Target, a cysteine methyltransferase from an Anaerolineae bacterium: MPERNFFEKVWLVTLQIPRGRVTWYGAIAEMLDAPRAARTVGWALNALTPEQSQRIPWQRVINKAGRCSIRHAGLTPDDQQALLEEEGIEFDERGYTDFGRFGWEGLTPEEVRELLARGRLPWETDSISG

Starting design, an 82-residue minibinder: SEEEKAIKEFQELMQAVHEAMQKYPGPEGIEILKEEYNKLVAGMERLAKSPALSEEKRQWMRENIKIAKSGFKEYVAELRAQ

A model of the two together, with the target as the first chain:
């Protein structure tokens, strides 16, 4: 039986987004074979606790138009954009970035299966002892 | 811990809404979705006042209440436009 709930799956995929790259909510939903779940991807990112948010690169998920839209842990979309600019991502004067330049290619279905079977969230490795 | 249990409760309520949205993807499911949504909001309101959470996490819960309310309103409007 699957041991990962949908939120954990979103977090595992989000961990794979390289620094300096972005993807959008619907792309993650499609990778997880849940193409109608883009809103739930957003909810999963907002469900990260403040501590978990420091260890999952939630900022690398933006809307399909290329604009930051997450309000999370006291941060606004402008704060999200500033985090991404620190990673080297460029936004135009209207707040849009170019997926052609900064978009993440995503994971293949095989890579997703492997990630869900063997991947670990950061806080799961904190407690490995004995 | 009491805090870990509270966070799991919140995540389970969120999961229930997600599962209802998958099971009832059209406008015929709006009333069922409202029931699950109301449980989620009621749970978040309890947790926002819970001594099991730090003040930082209570504030984080208050932020999630706002997000859930606006997001659900938008989602229902989209379903009705189908």
């Amino acid at each position: 039986m699957p041991e990962r709930n949908f939120f954990e799956k979103v977090w595992l995929v989000t961990l794979q987004i390289p620094r300096g790259r972005v993807t959008w909510y619907g792309a993650i939903a499609e990778m997880l074979d849940a193409p109608r779940a883009a809103r739930t991807v957003g909810w999963a990112l907002n469900a990260l606790t403040p501590e978990q948010s420091q260890r999952i690169p939630w900022q690398r998920v933006i809307n399909k138009a290329g604009r930051c839209s997450i309000r999370h842990a006291g941060l606004t979309p402008d704060d999200q954009q500033a985090l991404l600019e620190e990673e080297g991502i460029e936004f135009d004067e209207r707040g849009y970035t170019d997926f052609g330049r900064f978009g993440w290619e995503g994971l293949t279905p095989e890579e997703v299966r492997e990630l869900l079977a063997r991947g670990r969230l950061p806080w799961e490795t904190d407690s490995i002892s004995g | 811990s009491e805090e870990e249990k509270a966070i799991k409760e919140f995540q389970e309520l969120m999961q229930a809404v997600h599962e209802a949205m998958q099971k009832y993807p059209g406008p015929e499911g709006i009333e069922i979705l409202k029931e699950e949504y109301n449980k989620l909001v009621a749970g978040m309101e309890r947790l926002a006042k819970s001594p099991a959470l730090s003040e930082e996490k209570r504030q984080w819960m208050r932020e999630n209440i706002k997000i859930a309310k606006s997001g659900f309103k938008e989602y229902v409007a989209e379903l009705r436009a189908q």

The site spans target residues Asn5 to Trp11 and Ala34 to Gln52, including aromatic Phe6, Phe7 and Trp43 and charged Arg36, Arg39 and Glu51. The binder faces it with helices 1 and 3. All structures and binding outcomes here are computed, not measured.

Every swap is made in the binder, starting from the best design so far, called the incumbent.

## Mutant 1

Problem: Do Gln15 to Lys and Glu74 to Arg enhance binding?

Solution: No, predicted binding is about the same. On helix 1, Lys15 rests against target Asn5 as glutamine does. On helix 3, Arg74 replaces a salt bridge to target Arg39 with a like-charge pairing. That should be unfavorable, but the binder also docks differently, obscuring each swap's effect. The incumbent stays.

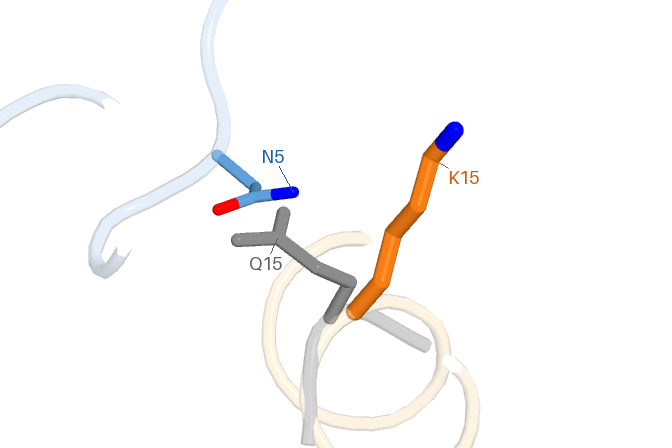
Gln15 to Lys near target Asn5, with the old binder overlaid on the new pose, the old side chain gray, the new one orange and the target blue. Dashes in these pictures mark polar contacts in a single prediction; some don't hold up in repeat predictions, and the text doesn't count them.

## Mutant 2

Problem: Would you keep a mutant with Phe10 to Leu and Glu63 to Arg?

Solution: Drop it; predicted binding suffers. The smaller Leu10 on helix 1 loses the ring's contact with target Ala47. On helix 3, Arg63 trades hydrogen bonds to the backbone of target Ala73 and Gly74 for possible repulsion from target Arg71. The pose shifts, breaking binder Lys57's salt bridge to target Glu51. Either swap could be responsible.

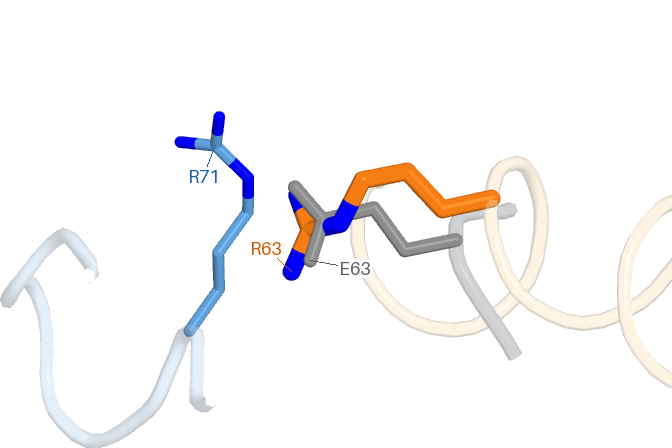
Glu63 to Arg near target Arg71, with the old binder overlaid on the new pose.

## Mutant 3

Problem: Does Met21 to Gln give a tighter or a looser binder?

Solution: Looser, by prediction. Met21 on helix 1 only grazes target Thr40, whereas glutamine hydrogen-bonds to it. The new bond may not repay the cost of drawing an amide out of water, which suggests this spot prefers a nonpolar chain. Methionine stays.

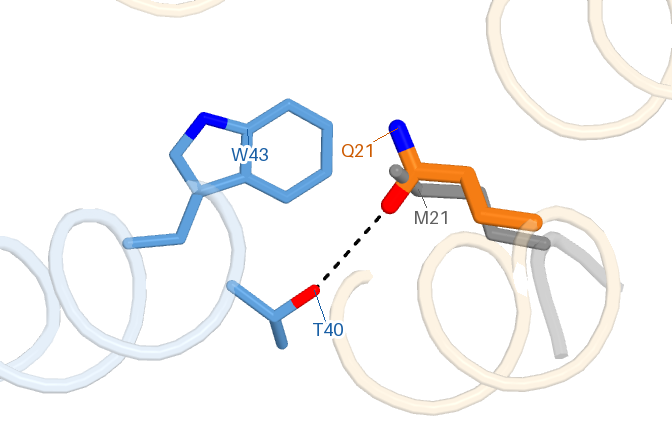
Met21 to Gln beside target Thr40 and Trp43.

## Mutant 4

Problem: Would passing over Ile7 to Val mean missing a better binder?

Solution: No, it is expected to bind about the same. Both branched side chains on helix 1 lean on target Thr49, and binder Lys57 joins them there in the mutant. Isoleucine's extra carbon seems to matter little, and the incumbent stands.

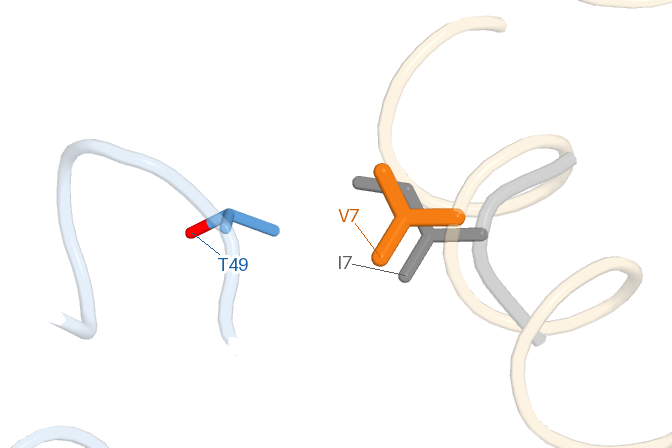
Ile7 to Val beside target Thr49.

## Mutant 5

Problem: Are Lys57 to Asp and Asn64 to Gln an improvement or a regression?

Solution: A predicted regression. Both lie on helix 3. Acidic Asp57 cannot keep lysine's salt bridge to target Glu51, and the longer Gln64 merely brushes target Asn46, losing asparagine's hydrogen bond to its backbone. The pose changes too. Either loss could explain the decline, and both swaps are dropped.

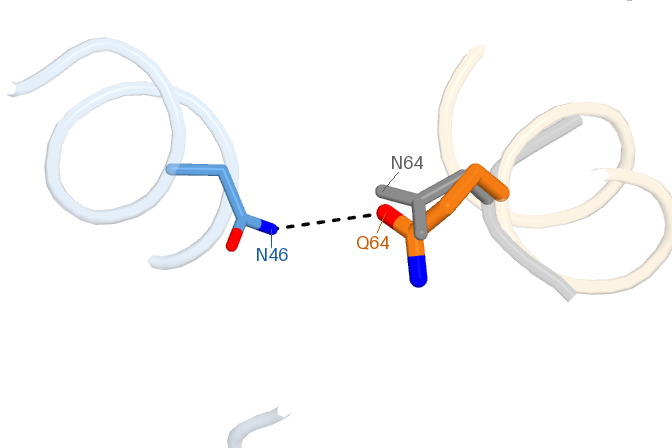
Asn64 to Gln near target Asn46, with the old binder overlaid on the new pose.

## Mutant 6

Problem: Would adopting Ala6 to Val and Pro25 to Asn improve our hit?

Solution: Yes, a large predicted improvement, and this becomes the incumbent. Position 6 on helix 1 has no lasting target contact with either residue, and Asn25 in the loop touches target Arg36 less than proline does, so direct contacts do not explain the gain.

Helix 1 appears to resettle. Binder Gln11 hydrogen-bonds to target Gln52, binder Gln15 to the backbone of target Phe7, and binder Met21 closes on target Thr40. Meanwhile binder Ile7, Phe10 and Met14 release target Thr49, Ala47 and Trp43, respectively. Removing a rigid proline might allow this, but neither swap is tested alone.

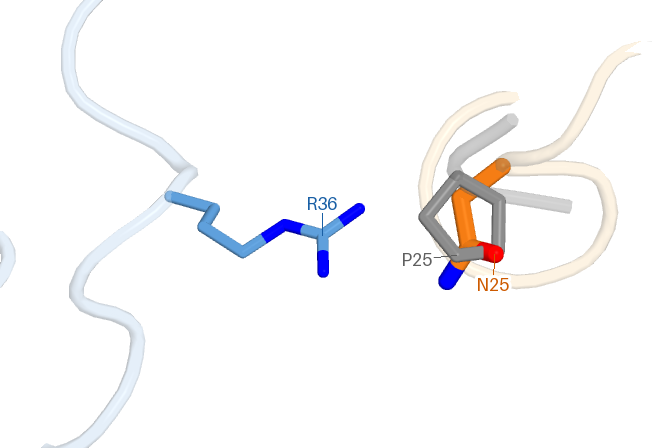
Pro25 to Asn near target Arg36.

## Mutant 7

Problem: Do Met14 to Val and Val17 to Phe strengthen binding?

Solution: No, predicted binding falls sharply. On helix 1, the shorter Val14 keeps target Phe7 but loses target Ala47. Phe17 meets target Trp43 as valine does, while binder Met21 leaves target Thr40. A gap at 14 or crowding at 17 could be the cause. The incumbent stays.

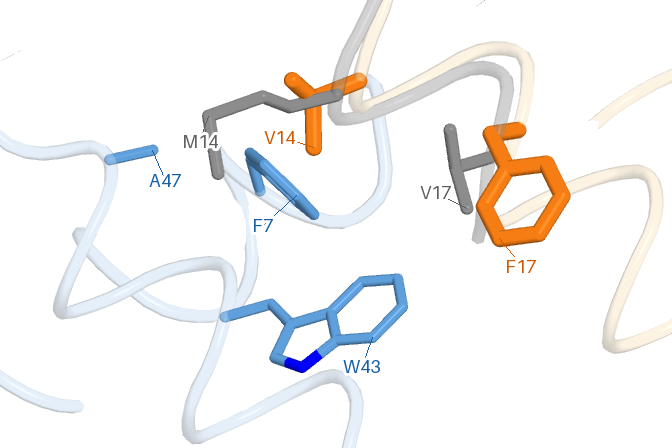
Met14 to Val and Val17 to Phe among target Phe7, Trp43 and Ala47.

## Mutant 8

Problem: Should Gln22 to Ala be kept or dropped?

Solution: Dropped; modelled binding weakens. Gln22 on helix 1 skims target Arg36 and Ala37, while alanine makes no lasting contact. Binder Met21 again leaves target Thr40, so the longer side chain may help seat this end of the helix.

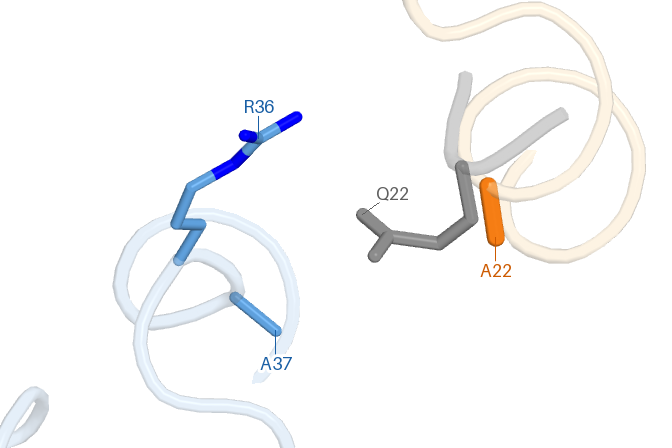
Gln22 to Ala near target Arg36 and Ala37.

## Mutant 9

Problem: Is the Trp60 to Phe mutant tighter or looser than the incumbent?

Solution: Tighter, by prediction, so it takes over. On helix 3, Phe60 still covers target Ala47, Leu48 and Thr49, but gives up target Pro50 and the hydrogen bonds to the backbone of target Asn46 and Leu48. Binder Asn64 gains a hydrogen bond to the backbone of target Ala47, and binder Met14 and Ala68 meet target Trp43. In this design, the smaller ring may let its neighbors settle closer.

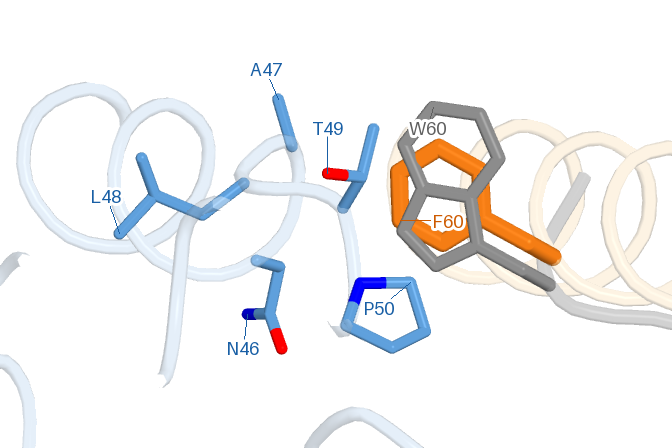
Trp60 to Phe against target Asn46 through Pro50.

## Mutant 10

Problem: Would skipping Ile7 to Val with His18 to Tyr cost us a better binder?

Solution: No, predicted binding declines, so skip it. On helix 1, Val7 now only grazes target Thr49. Tyr18 lies against target Phe6 and Thr40 but lacks histidine's hydrogen bond to the latter, and binder Met21 loses target Thr40 too. Tyrosine is the likelier cause, since Val7 alone is neutral, though in an earlier design.

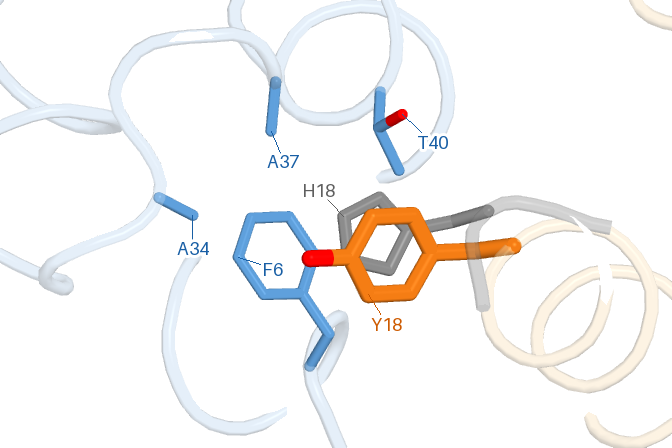
His18 to Tyr among target Phe6, Ala34, Ala37 and Thr40.

## Mutant 11

Problem: Do Phe60 to Tyr and Glu78 to Pro mark an advance or a regression?

Solution: A large predicted regression. On helix 3, Tyr60 hydrogen-bonds to the backbone of target Ala47 but loses target Leu48. Pro78 removes a salt bridge to target Arg39 and may distort the helix, since proline has no backbone hydrogen to donate. Binder Met21 also leaves target Thr40 and Trp43. The swaps' effects cannot be separated, and neither is kept.

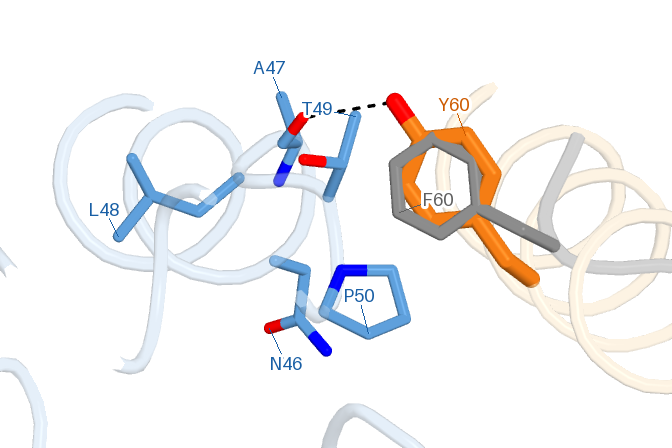
Phe60 to Tyr against target Asn46 through Pro50.

## Mutant 12

Problem: Would switching to Ile67 to Met plus Gly71 to Tyr improve our hit?

Solution: No, a major predicted setback. On helix 3, Met67 keeps target Asn46 and adds target Trp43, which Tyr71 also presses against where glycine only comes near. But binder Met14 and Gln15 lose target Phe7, and binder Gln15 its hydrogen bond to target Phe6. The added bulk may pry helix 1 away. The incumbent stands.

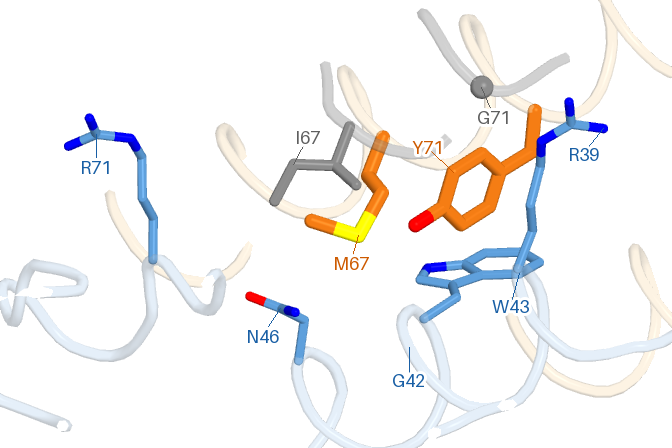
Ile67 to Met and Gly71 to Tyr near target Arg39, Gly42, Trp43, Asn46 and Arg71.

## Mutant 13

Problem: Does Gln22 to Glu enhance binding?

Solution: No, computed binding is essentially unaltered. Like glutamine, Glu22 on helix 1 brushes target Ala34 and Ala37; it also nears target Arg36 without a salt bridge. Given the alanine result, length seems to matter more here than charge. Glutamine stays.

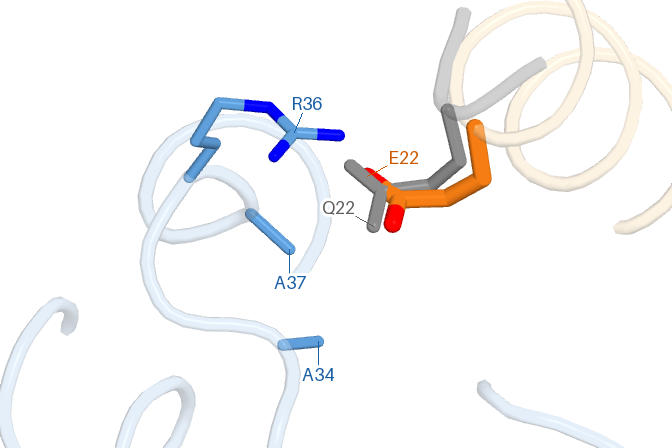
Gln22 to Glu near target Ala34, Arg36 and Ala37.

## Mutant 14

Problem: Would you keep or drop Gln15 to Asn with Ala68 to Met?

Solution: Keep it as the new incumbent; predicted binding improves. On helix 1, the shorter Asn15 retains target Asn5 and Phe7, and hydrogen-bonds to the backbone of target Phe7 as well as Phe6. On helix 3, Met68 offers target Trp43 more nonpolar surface than alanine, though binder Ile67 leaves target Asn46. Either swap could supply the gain.

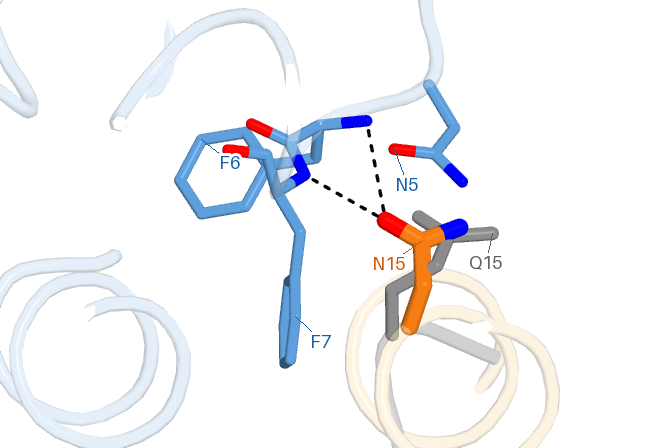
Gln15 to Asn beside target Asn5, Phe6 and Phe7.

## Mutant 15

Problem: Does Met14 to Leu tighten or loosen binding?

Solution: Neither; predicted affinity roughly matches the incumbent's, and methionine stays. Leu14 on helix 1 holds target Phe7 but not Ala47. Valine loses the same contact in mutant 7, so that loss alone probably does not explain the steep decline there.

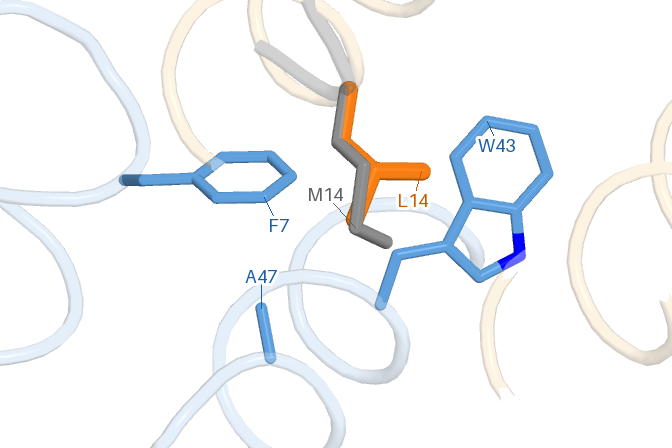
Met14 to Leu among target Phe7, Trp43 and Ala47.

## Mutant 16

Problem: Would leaving out Ala16 to Ser with Phe60 to Trp mean missing a better binder?

Solution: No, modelled binding is about equal, so the incumbent stays. Position 16 on helix 1 remains off the interface. On helix 3, Trp60 regains target Pro50 and the hydrogen bond to the backbone of target Leu48, while binder Lys57 slips off target Thr49. Phenylalanine's earlier advantage may therefore depend on the surrounding sequence.

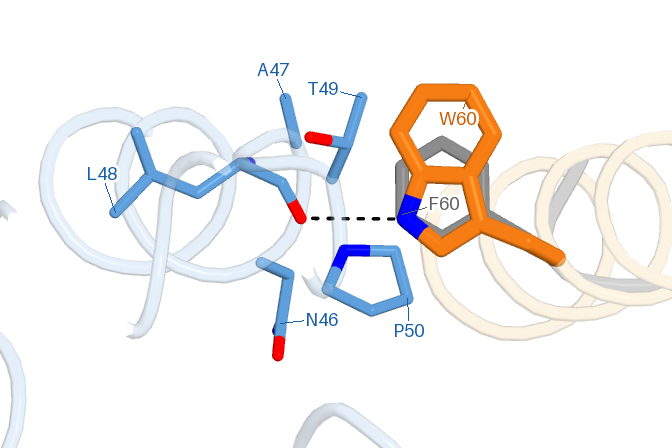
Phe60 to Trp against target Asn46 through Pro50.

## Mutant 17

Problem: Are Glu12 to His and Asn25 to Glu a step forward or back?

Solution: Neither; the mutant is predicted to perform on par. Position 12 on helix 1 grazes target Asn5 either way. In the loop, Glu25 turns a faint contact with target Arg36 into a salt bridge, perhaps too exposed to water to add much. Neither swap is carried forward.

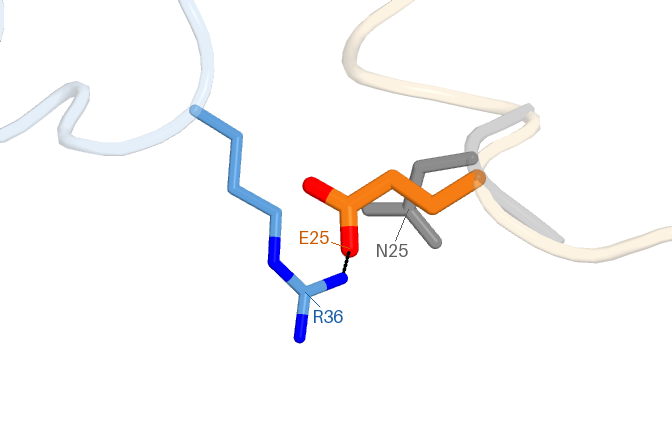
Asn25 to Glu beside target Arg36.

## Mutant 18

Problem: Would a mutant with Gln11 to Asn and Glu19 to Arg make a better hit?

Solution: No, a severe predicted setback, with no reliable docking arrangement. Both swaps are on helix 1. In the incumbent, Gln11 lies against target Trp11 and hydrogen-bonds to target Gln52 and the backbone of target Ala47, while Glu19 has no lasting contact. Asparagine may be too short for that network, or Arg19 may add unwelcome positive charge; the new contacts are too uncertain to tell.

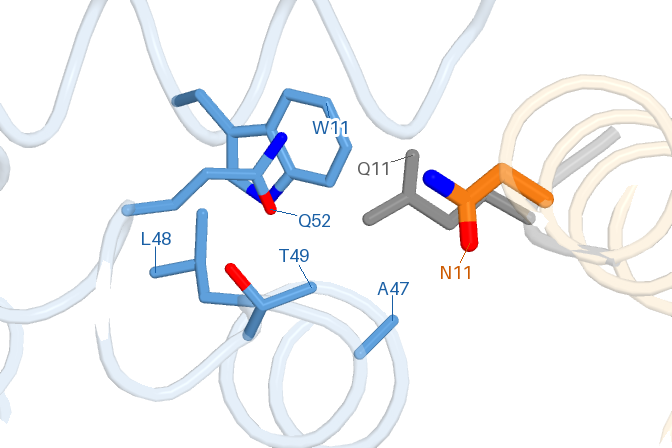
Gln11 to Asn near target Trp11, Ala47, Leu48, Thr49 and Gln52, with the mutant overlaid on the earlier design's pose.

## What this target wants

The best design overall is mutant 14: SEEEKVIKEFQELMNAVHEAMQKYNGPEGIEILKEEYNKLVAGMERLAKSPALSEEKRQFMRENIKIMKSGFKEYVAELRAQ

It carries Ala6 to Val, Gln15 to Asn, Pro25 to Asn, Trp60 to Phe and Ala68 to Met. It is predicted to bind far better than the start, through a confidently modelled interface.

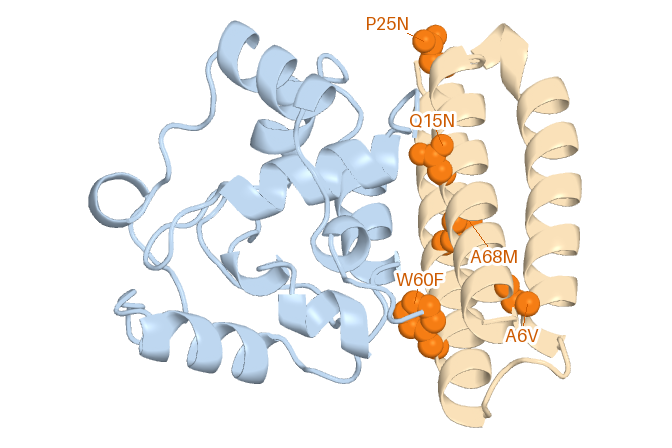
The final complex, with the target pale blue, the binder pale orange and side chains that differ from the start as orange spheres.

On binder helix 1, the predictions favor polar groups of suitable reach: Gln11 for target Gln52 and Ala47, Asn15 for the backbone of target Phe6 and Phe7, and His18 for target Thr40. Nonpolar residues fill in around them: isoleucine or valine at 7 against target Thr49, methionine or leucine at 14 against target Phe7, Val17 against target Trp43, and Met21 against target Thr40 and Trp43. Position 22 does better with glutamine or glutamate than alanine.

On binder helix 3, they favor phenylalanine or, depending on context, tryptophan at 60 over target Ala47 to Thr49, with Asn64 at target Asn46 and Met68 on target Trp43. Binder Lys57 complements target Glu51, and binder Glu74 and Glu78 complement target Arg39, though Glu74 may be dispensable.

The predictions argue against glutamine at binder position 21 and, from paired swaps only, against bulk at 17, 18 and 71, shorter chains at 11, acid at 57 and proline at 78. They do not reliably reward an added hydrogen bond or salt bridge, especially when helix 1 loses its hold on target Phe7 or Thr40.